# Mutating a minibinder against a dinitrogenase cofactor biosynthesis protein

The target is a bacterial dinitrogenase iron-molybdenum cofactor biosynthesis domain-containing protein.

Target sequence: MAYGKALAARDRLRAYIEEAVATRGGGRVNQHFGHAREFQIYRASPEGITFMGLRRLEDAYCKDGEGEANILESIIAALQGIDLVLIAKIGDAPKGKLEGAGFNVSDEYAHDYIETAISDYYARRFGAAPRALSA

Starting binder: NRRHLNVEAFSREQLRRMIPQTAENIEDDKEGIADVKGRIQSILDSDPDSEEGKYRIRRYKEILESLKRDLPDDQELFVELVEELLRQ

Predicted structure:
Amino acid sequence: MAYGKALAARDRLRAYIEEAVATRGGGRVNQHFGHAREFQIYRASPEGITFMGLRRLEDAYCKDGEGEANILESIIAALQGIDLVLIAKIGDAPKGKLEGAGFNVSDEYAHDYIETAISDYYARRFGAAPRALSA
Amino acid sequence: NRRHLNVEAFSREQLRRMIPQTAENIEDDKEGIADVKGRIQSILDSDPDSEEGKYRIRRYKEILESLKRDLPDDQELFVELVEELLRQ
């Protein structure tokens, strides 16, 4: 992955990540994949981080402590177009399935603030953080 | 993530919505503290000296400190919200 170099203008137009974040509140990446009933959708680009909306799930992957394969397929469909899934925790089986479907999946930012996590991931991937709002 | 300065500005309906959310945030803070401590220890046990391991420990320590700051703030906010709802 390129780092430390300025992106050409054409490449900057393609340097964005759409993220699905599982959260229970507090503005943190703190929901487990199996319990999520919705994901907050963000887009990170050189211009900043934008909240894009919610994608609600009809069912959580885990019901009564058990994961359901049919529900996982419907979740994959609901997350179409998403590049990165940020969650606090995920079992090996659903993680492998999501990665096999082409998602990047990360629990490395568990309990971090959402925008801090997104900014750090973006910077590590593209070599520079998204433009910060006045912080 | 800053504490609200004046709970008296909230309506009764806002207070009723905020109290259960704040209680949930307290439990989330506690769970997060325990989980992040475990993640730090796991890296210390397996990969403490690599650049990635050192980076992850530093990041988790920052996250841990933010949770330790949030927990008492959330606990104080919870008490203030309950007291204000009872006053109204």

Every structure and outcome here comes from computed predictions, not from measurements.

## The target's Arg24 loop and acidic patch

Step 1. How do binder mutations Gln21 to Leu and Arg59 to Glu compare with the reference, the best design so far?

Result: The variant is a far poorer predicted binder, with no reliable pose. Gln21 only grazes target Arg24, but Arg59 in helix 2 forms salt bridges with target Asp112 and Asp120. Glutamate there probably turns attraction into repulsion.

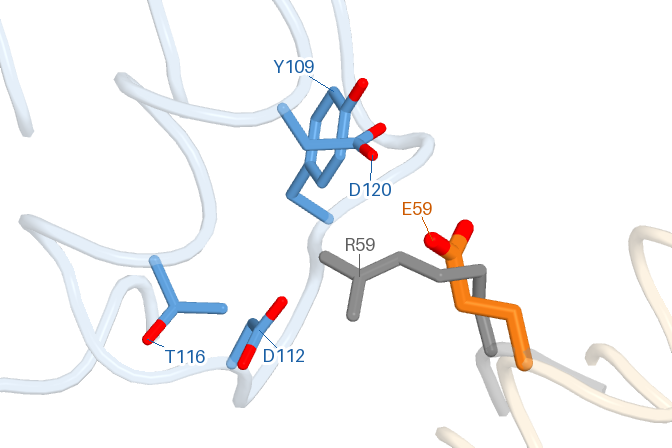
Arg59 to Glu overlaid near target Asp112 and Asp120, with the old side chain gray, the new orange and target residues blue. Only one of the repeated predictions is pictured each time, with dashes for its possible hydrogen bonds; only those that persist from model to model count as bonds in the text.

Step 2. What do Asn25 to Glu and Asp28 to Ala do in binder helix 1?

Result: The pair comes out ahead in the prediction and becomes the reference. Glu25 packs against target Gly25, which asparagine hardly reaches. Ala28 gives up a salt bridge to target Arg24 but still rests against it, while binder Arg59 trades packing on target Asp120 for Tyr109. A closer fit to the loop may explain the gain, though neither mutation is tested alone.

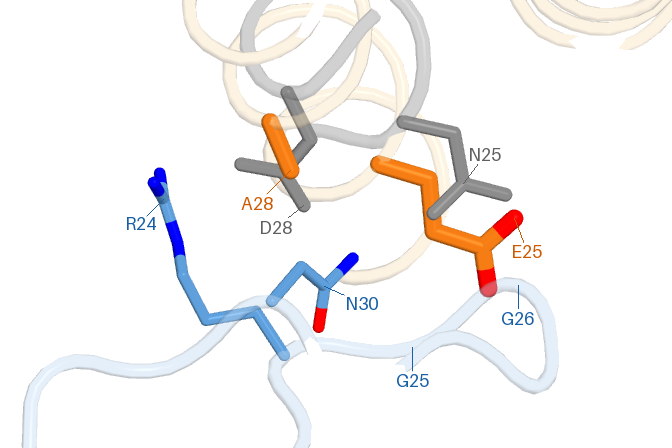
Asn25 to Glu and Asp28 to Ala beside target Arg24, Gly25 and Gly26.

## Around target His111 and Asp112

Step 3. What follows from Arg39 to Glu with Ile63 to Tyr?

Result: This design falls far behind in the prediction and cannot be placed confidently. Arg39 in helix 1 donates hydrogen bonds to the backbone of target Ala88 and Asp107, which glutamate cannot do. Ile63 in helix 2 sits against target His111 and Asp112, where tyrosine may fit badly.

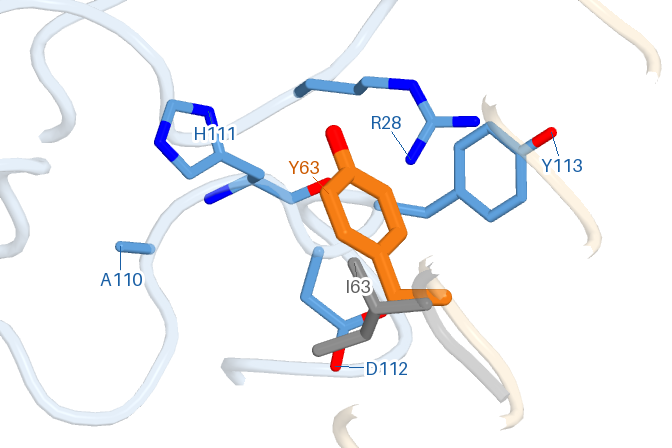
Ile63 to Tyr overlaid near target His111 and Asp112.

Step 4. How does the binder fare with Ile63 to Asn and Ser66 to Trp?

Result: It is a much poorer predicted binder. Asn63 gains hydrogen bonds to target Arg28, Asp112 and the His111 backbone, but stops packing on His111. Trp66 still lies against target Tyr113, yet loses both of serine's hydrogen bonds to Arg28. The new polar contacts apparently fail to repay these losses.

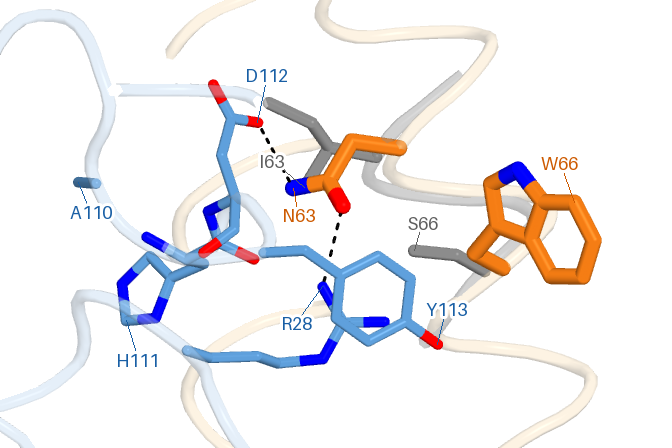
Ile63 to Asn and Ser66 to Trp among target Arg28, His111, Asp112 and Tyr113.

Step 5. What happens with Glu52 to Trp and Arg59 to Ala in helix 2?

Result: The prediction puts the variant far behind, without a dependable pose. Glu52 pairs with target Arg124, while Arg59 pairs with target Asp112 and leans on Tyr109. Removing both charges is the likely cause.

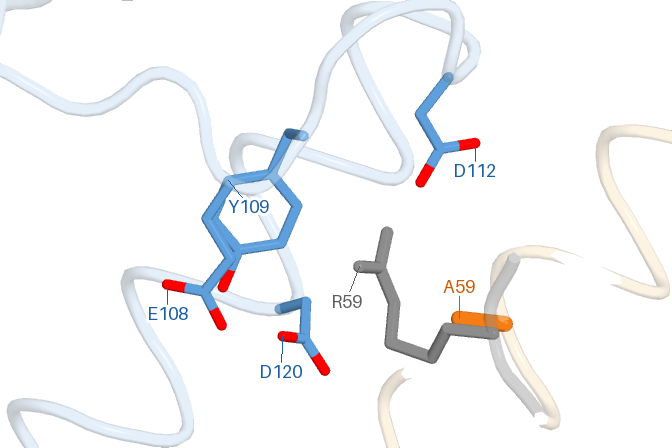
Arg59 to Ala overlaid near target Tyr109 and Asp112.

Step 6. What is the effect of Gly32 to Leu and Arg39 to Lys in helix 1?

Result: A much poorer predicted binder emerges, its placement uncertain. Gly32 just brushes target His111, so leucine may crowd it. Lysine keeps the charge but lacks arginine's forked tip, which may be needed to span the backbone of target Ala88 and Asp107.

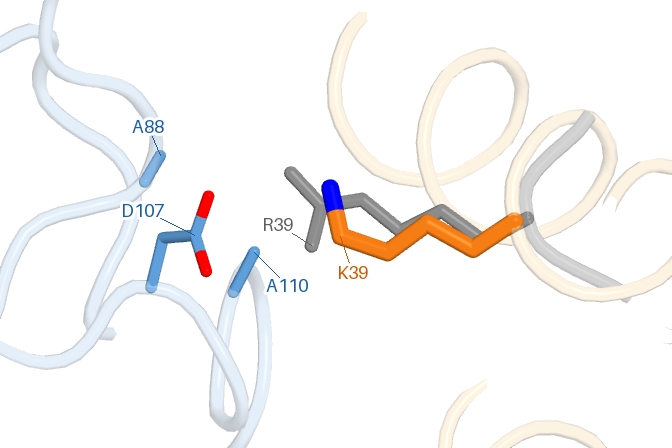
Arg39 to Lys overlaid near target Ala88 and Asp107.

Step 7. Where do Glu25 to Arg and Arg59 to Met leave the design?

Result: It comes out far behind in the prediction, with no convincing pose. Methionine is long but cannot keep the salt bridge to target Asp112. Arg25, replacing the glutamate against target Gly25, may also be repelled by that loop's arginines.

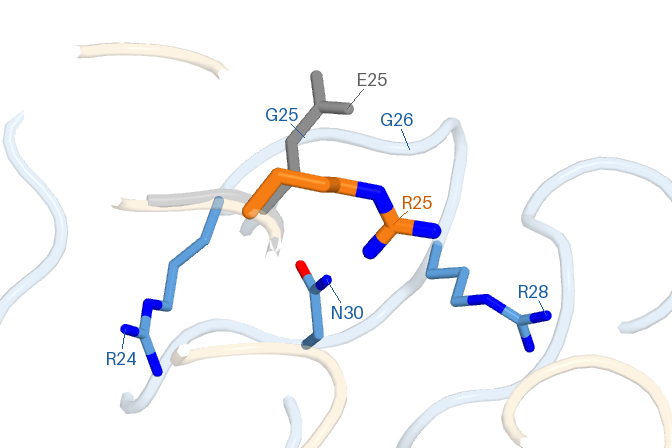
Glu25 to Arg overlaid near target Arg24, Gly25 and Arg28.

Step 8. What about Asn1 to Gly with Ile63 to His?

Result: The variant is a far poorer predicted binder. Position 1 makes no lasting target contact in either form, which points to position 63. Histidine hydrogen-bonds to target Asp112 but no longer packs on His111, and binder Ser66 loses its backbone bond to target Arg28 and its packing on Tyr113. Isoleucine's nonpolar shape seems to matter more than an added hydrogen bond.

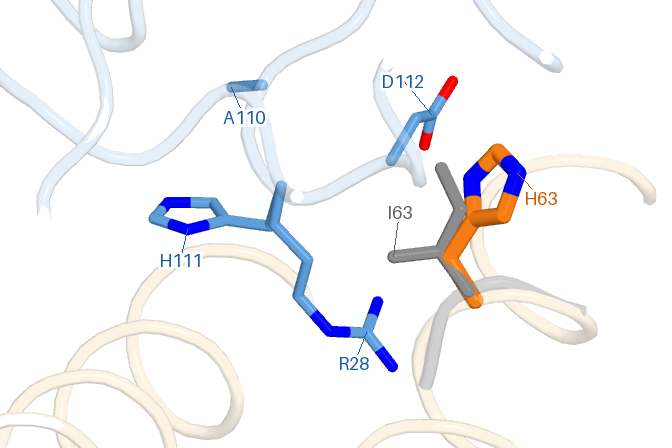
Ile63 to His beside target His111 and Asp112.

## The target loop from Arg24 to Arg28

Step 9. How do Glu24 to Asp and Asp29 to Tyr perform in helix 1?

Result: They come out about level in the prediction and are not kept. Asp24 preserves the salt bridge to target Arg24, suggesting that either acid serves. Tyr29 packs on target Arg28, which aspartate scarcely touches, but neither this nor small rearrangements along helix 2 bring a clear benefit.

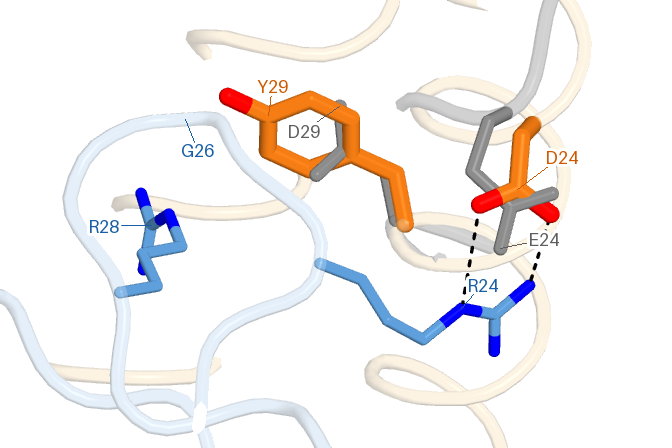
Glu24 to Asp and Asp29 to Tyr near target Arg24 and Arg28.

Step 10. What comes of Ser46 to Thr and Leu67 to Asp?

Result: The design drops far behind in the prediction and has no trustworthy pose. Ser46 makes no steady target contact, whereas Leu67 in helix 2 packs on target Arg28. Aspartate offers a complementary charge, but probably cannot replace that nonpolar contact.

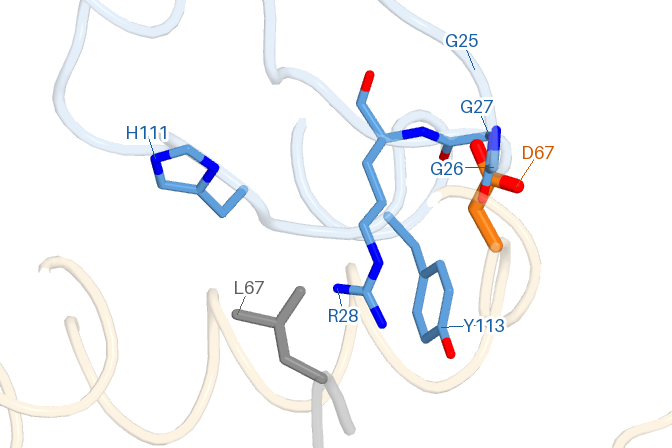
Leu67 to Asp overlaid near target Arg28, His111 and Tyr113.

Step 11. How does the combination of Ala28 to Lys and Ile63 to Val compare?

Result: It is a much poorer predicted binder, lacking a confident placement. Lysine puts a positive charge where alanine touches target Arg24. Valine, one carbon smaller than isoleucine, may leave a gap against target His111 and Asp112. Either could be responsible.

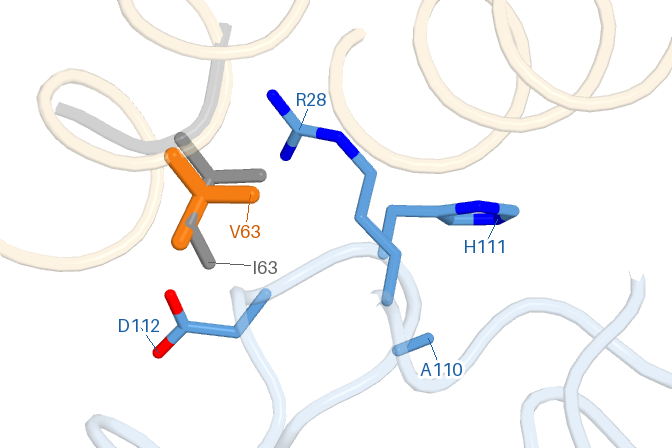
Ile63 to Val overlaid near target His111 and Asp112.

Step 12. What do Glu24 to Tyr and Val36 to Ala do in helix 1?

Result: The pair lands far behind in the prediction, its pose unresolved. Tyrosine cannot form glutamate's salt bridge with target Arg24, and alanine likely loses some of valine's packing on target His111.

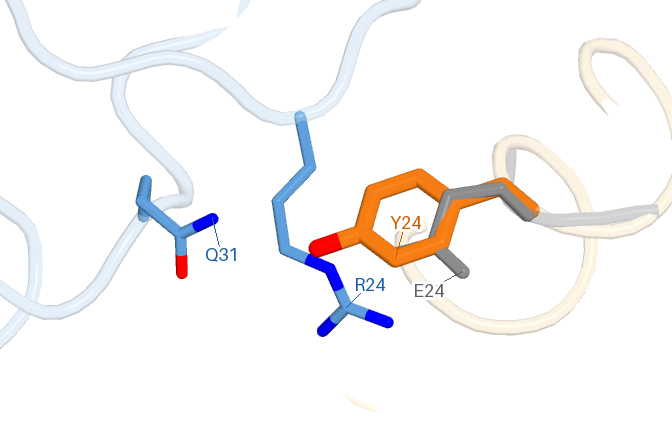
Glu24 to Tyr overlaid near target Arg24 and Gln31.

Step 13. What happens with Glu25 to Leu and Glu52 to Asp?

Result: This is a far poorer predicted binder, and it shifts on the target. Leu25 leaves target Gly25 for Ala6, Ala9, Arg10 and Leu13. Asp52 holds no steady contact, and the salt bridges from binder positions 52 and 24 to target Arg124 and Arg24 disappear. Leucine may favor a more nonpolar patch, or aspartate may be too short.

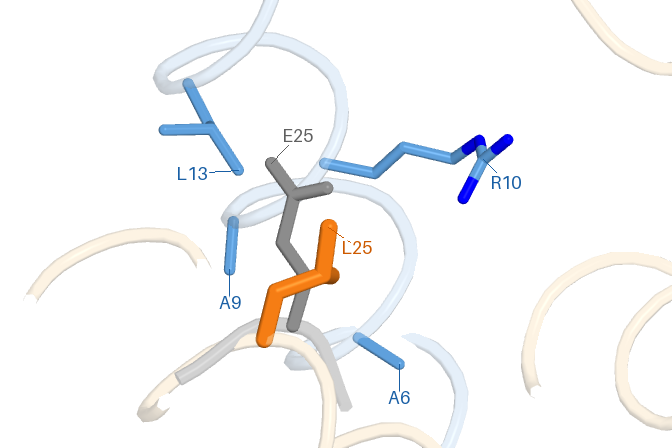
Glu25 to Leu near target Ala6, Ala9, Arg10 and Leu13, with the earlier binder laid onto the variant's pose.

Step 14. How does the design respond to Glu24 to Lys and Glu31 to Arg?

Result: It comes out far behind in the prediction, with no reliable pose. Both helix 1 glutamates form salt bridges with target Arg24, so reversing them probably surrounds that arginine with repelling charges.

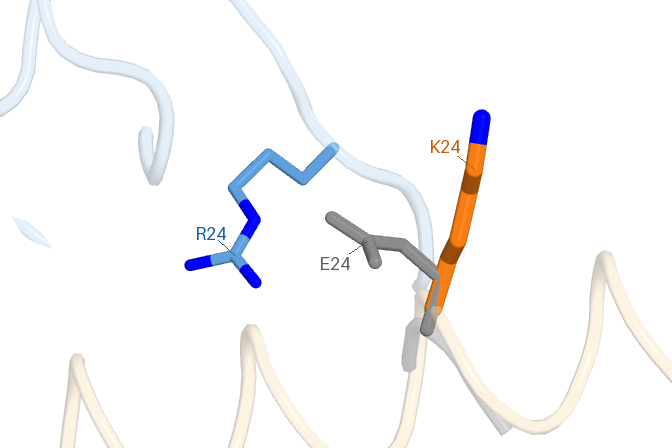
Glu24 to Lys overlaid near target Arg24.

## Along binder helix 2

Step 15. What is the outcome of Glu52 to Gln with Arg59 to Ala?

Result: The variant is a much poorer predicted binder and is not placed with confidence. Glutamine keeps glutamate's size but not its charge opposite target Arg124, and alanine cannot pair with target Asp112. Every replacement of Arg59 accompanies a large drop, implicating it, though always alongside another mutation.

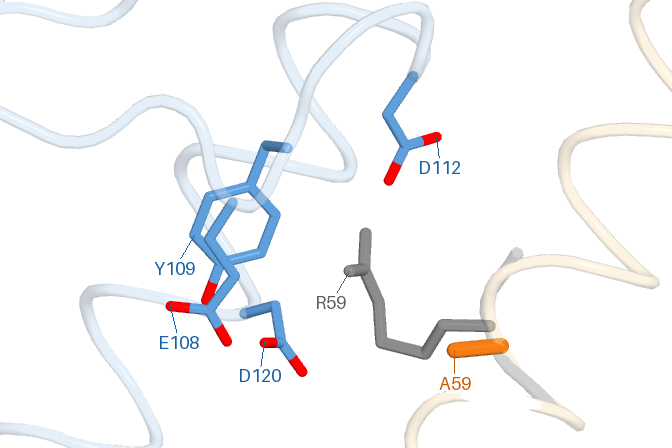
Arg59 to Ala overlaid near target Glu108, Tyr109 and Asp112.

Step 16. How do Ala28 to Gln and Leu67 to Gln fare?

Result: They put the design far behind in the prediction, without a settled pose. Ala28 packs on target Arg24, and Leu67 on target Arg28. Glutamine may be too long for the first site and too polar for the second.

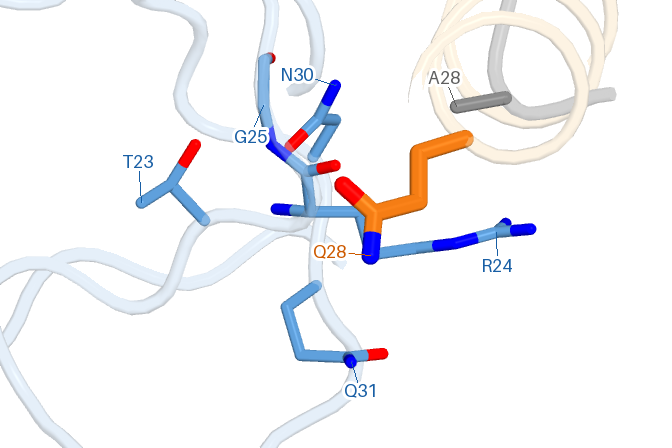
Ala28 to Gln overlaid near target Arg24, Gly25 and Asn30.

Step 17. What follows from Glu62 to Arg and Ser66 to Thr?

Result: The variant is a better predicted binder and becomes the reference. Glu62 has no steady target contact, whereas Arg62 forms a salt bridge with target Asp112. Thr66 keeps serine's hydrogen bonds to target Arg28 and its packing on Tyr113. Binder Arg56 also gains a salt bridge to target Glu108. Better charge matching is a plausible cause, but threonine may contribute.

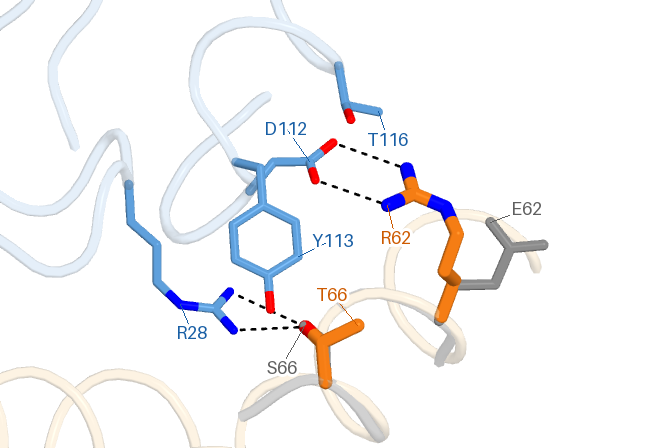
Glu62 to Arg and Ser66 to Thr beside target Arg28, Asp112 and Tyr113.

## What this target wants

The best design carries Asn25 to Glu, Asp28 to Ala, Glu62 to Arg and Ser66 to Thr. It is a far better predicted binder than the start, with a confidently modelled interface.

Final binder: NRRHLNVEAFSREQLRRMIPQTAEEIEADKEGIADVKGRIQSILDSDPDSEEGKYRIRRYKRILETLKRDLPDDQELFVELVEELLRQ

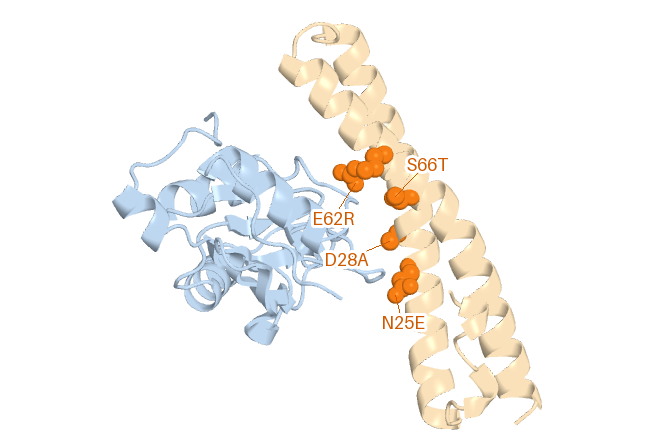
The final complex, with the target pale blue, the binder pale orange and side chains that differ from the start as orange spheres.

Since mutations come in pairs, preferences at single positions are inferences. On binder helix 1, the predictions favor acids at 24 and 31 for target Arg24, with a small Ala28 beside it and Glu25 against target Gly25 and Gly26. They also favor Val36 against target His111, and Arg39 reaching the backbone of target Ala88 and Asp107.

On helix 2, they favor Glu52 opposite target Arg124, and arginines at 59 and 62 facing target Glu108 and Asp112. Nonpolar Ile63 suits target His111 and Asp112, while Leu67 and a small hydroxyl side chain at 66 suit target Arg28. Binder Asp35, Tyr55, Arg56, Tyr60, Arg69 and Asp70 add polar contacts but are never varied.

The predictions disfavor positive charges near target Arg24, the loss of Arg39 or Arg59, a bulky residue at 66, and trading the nonpolar packing at 63 or 67 for polar contacts.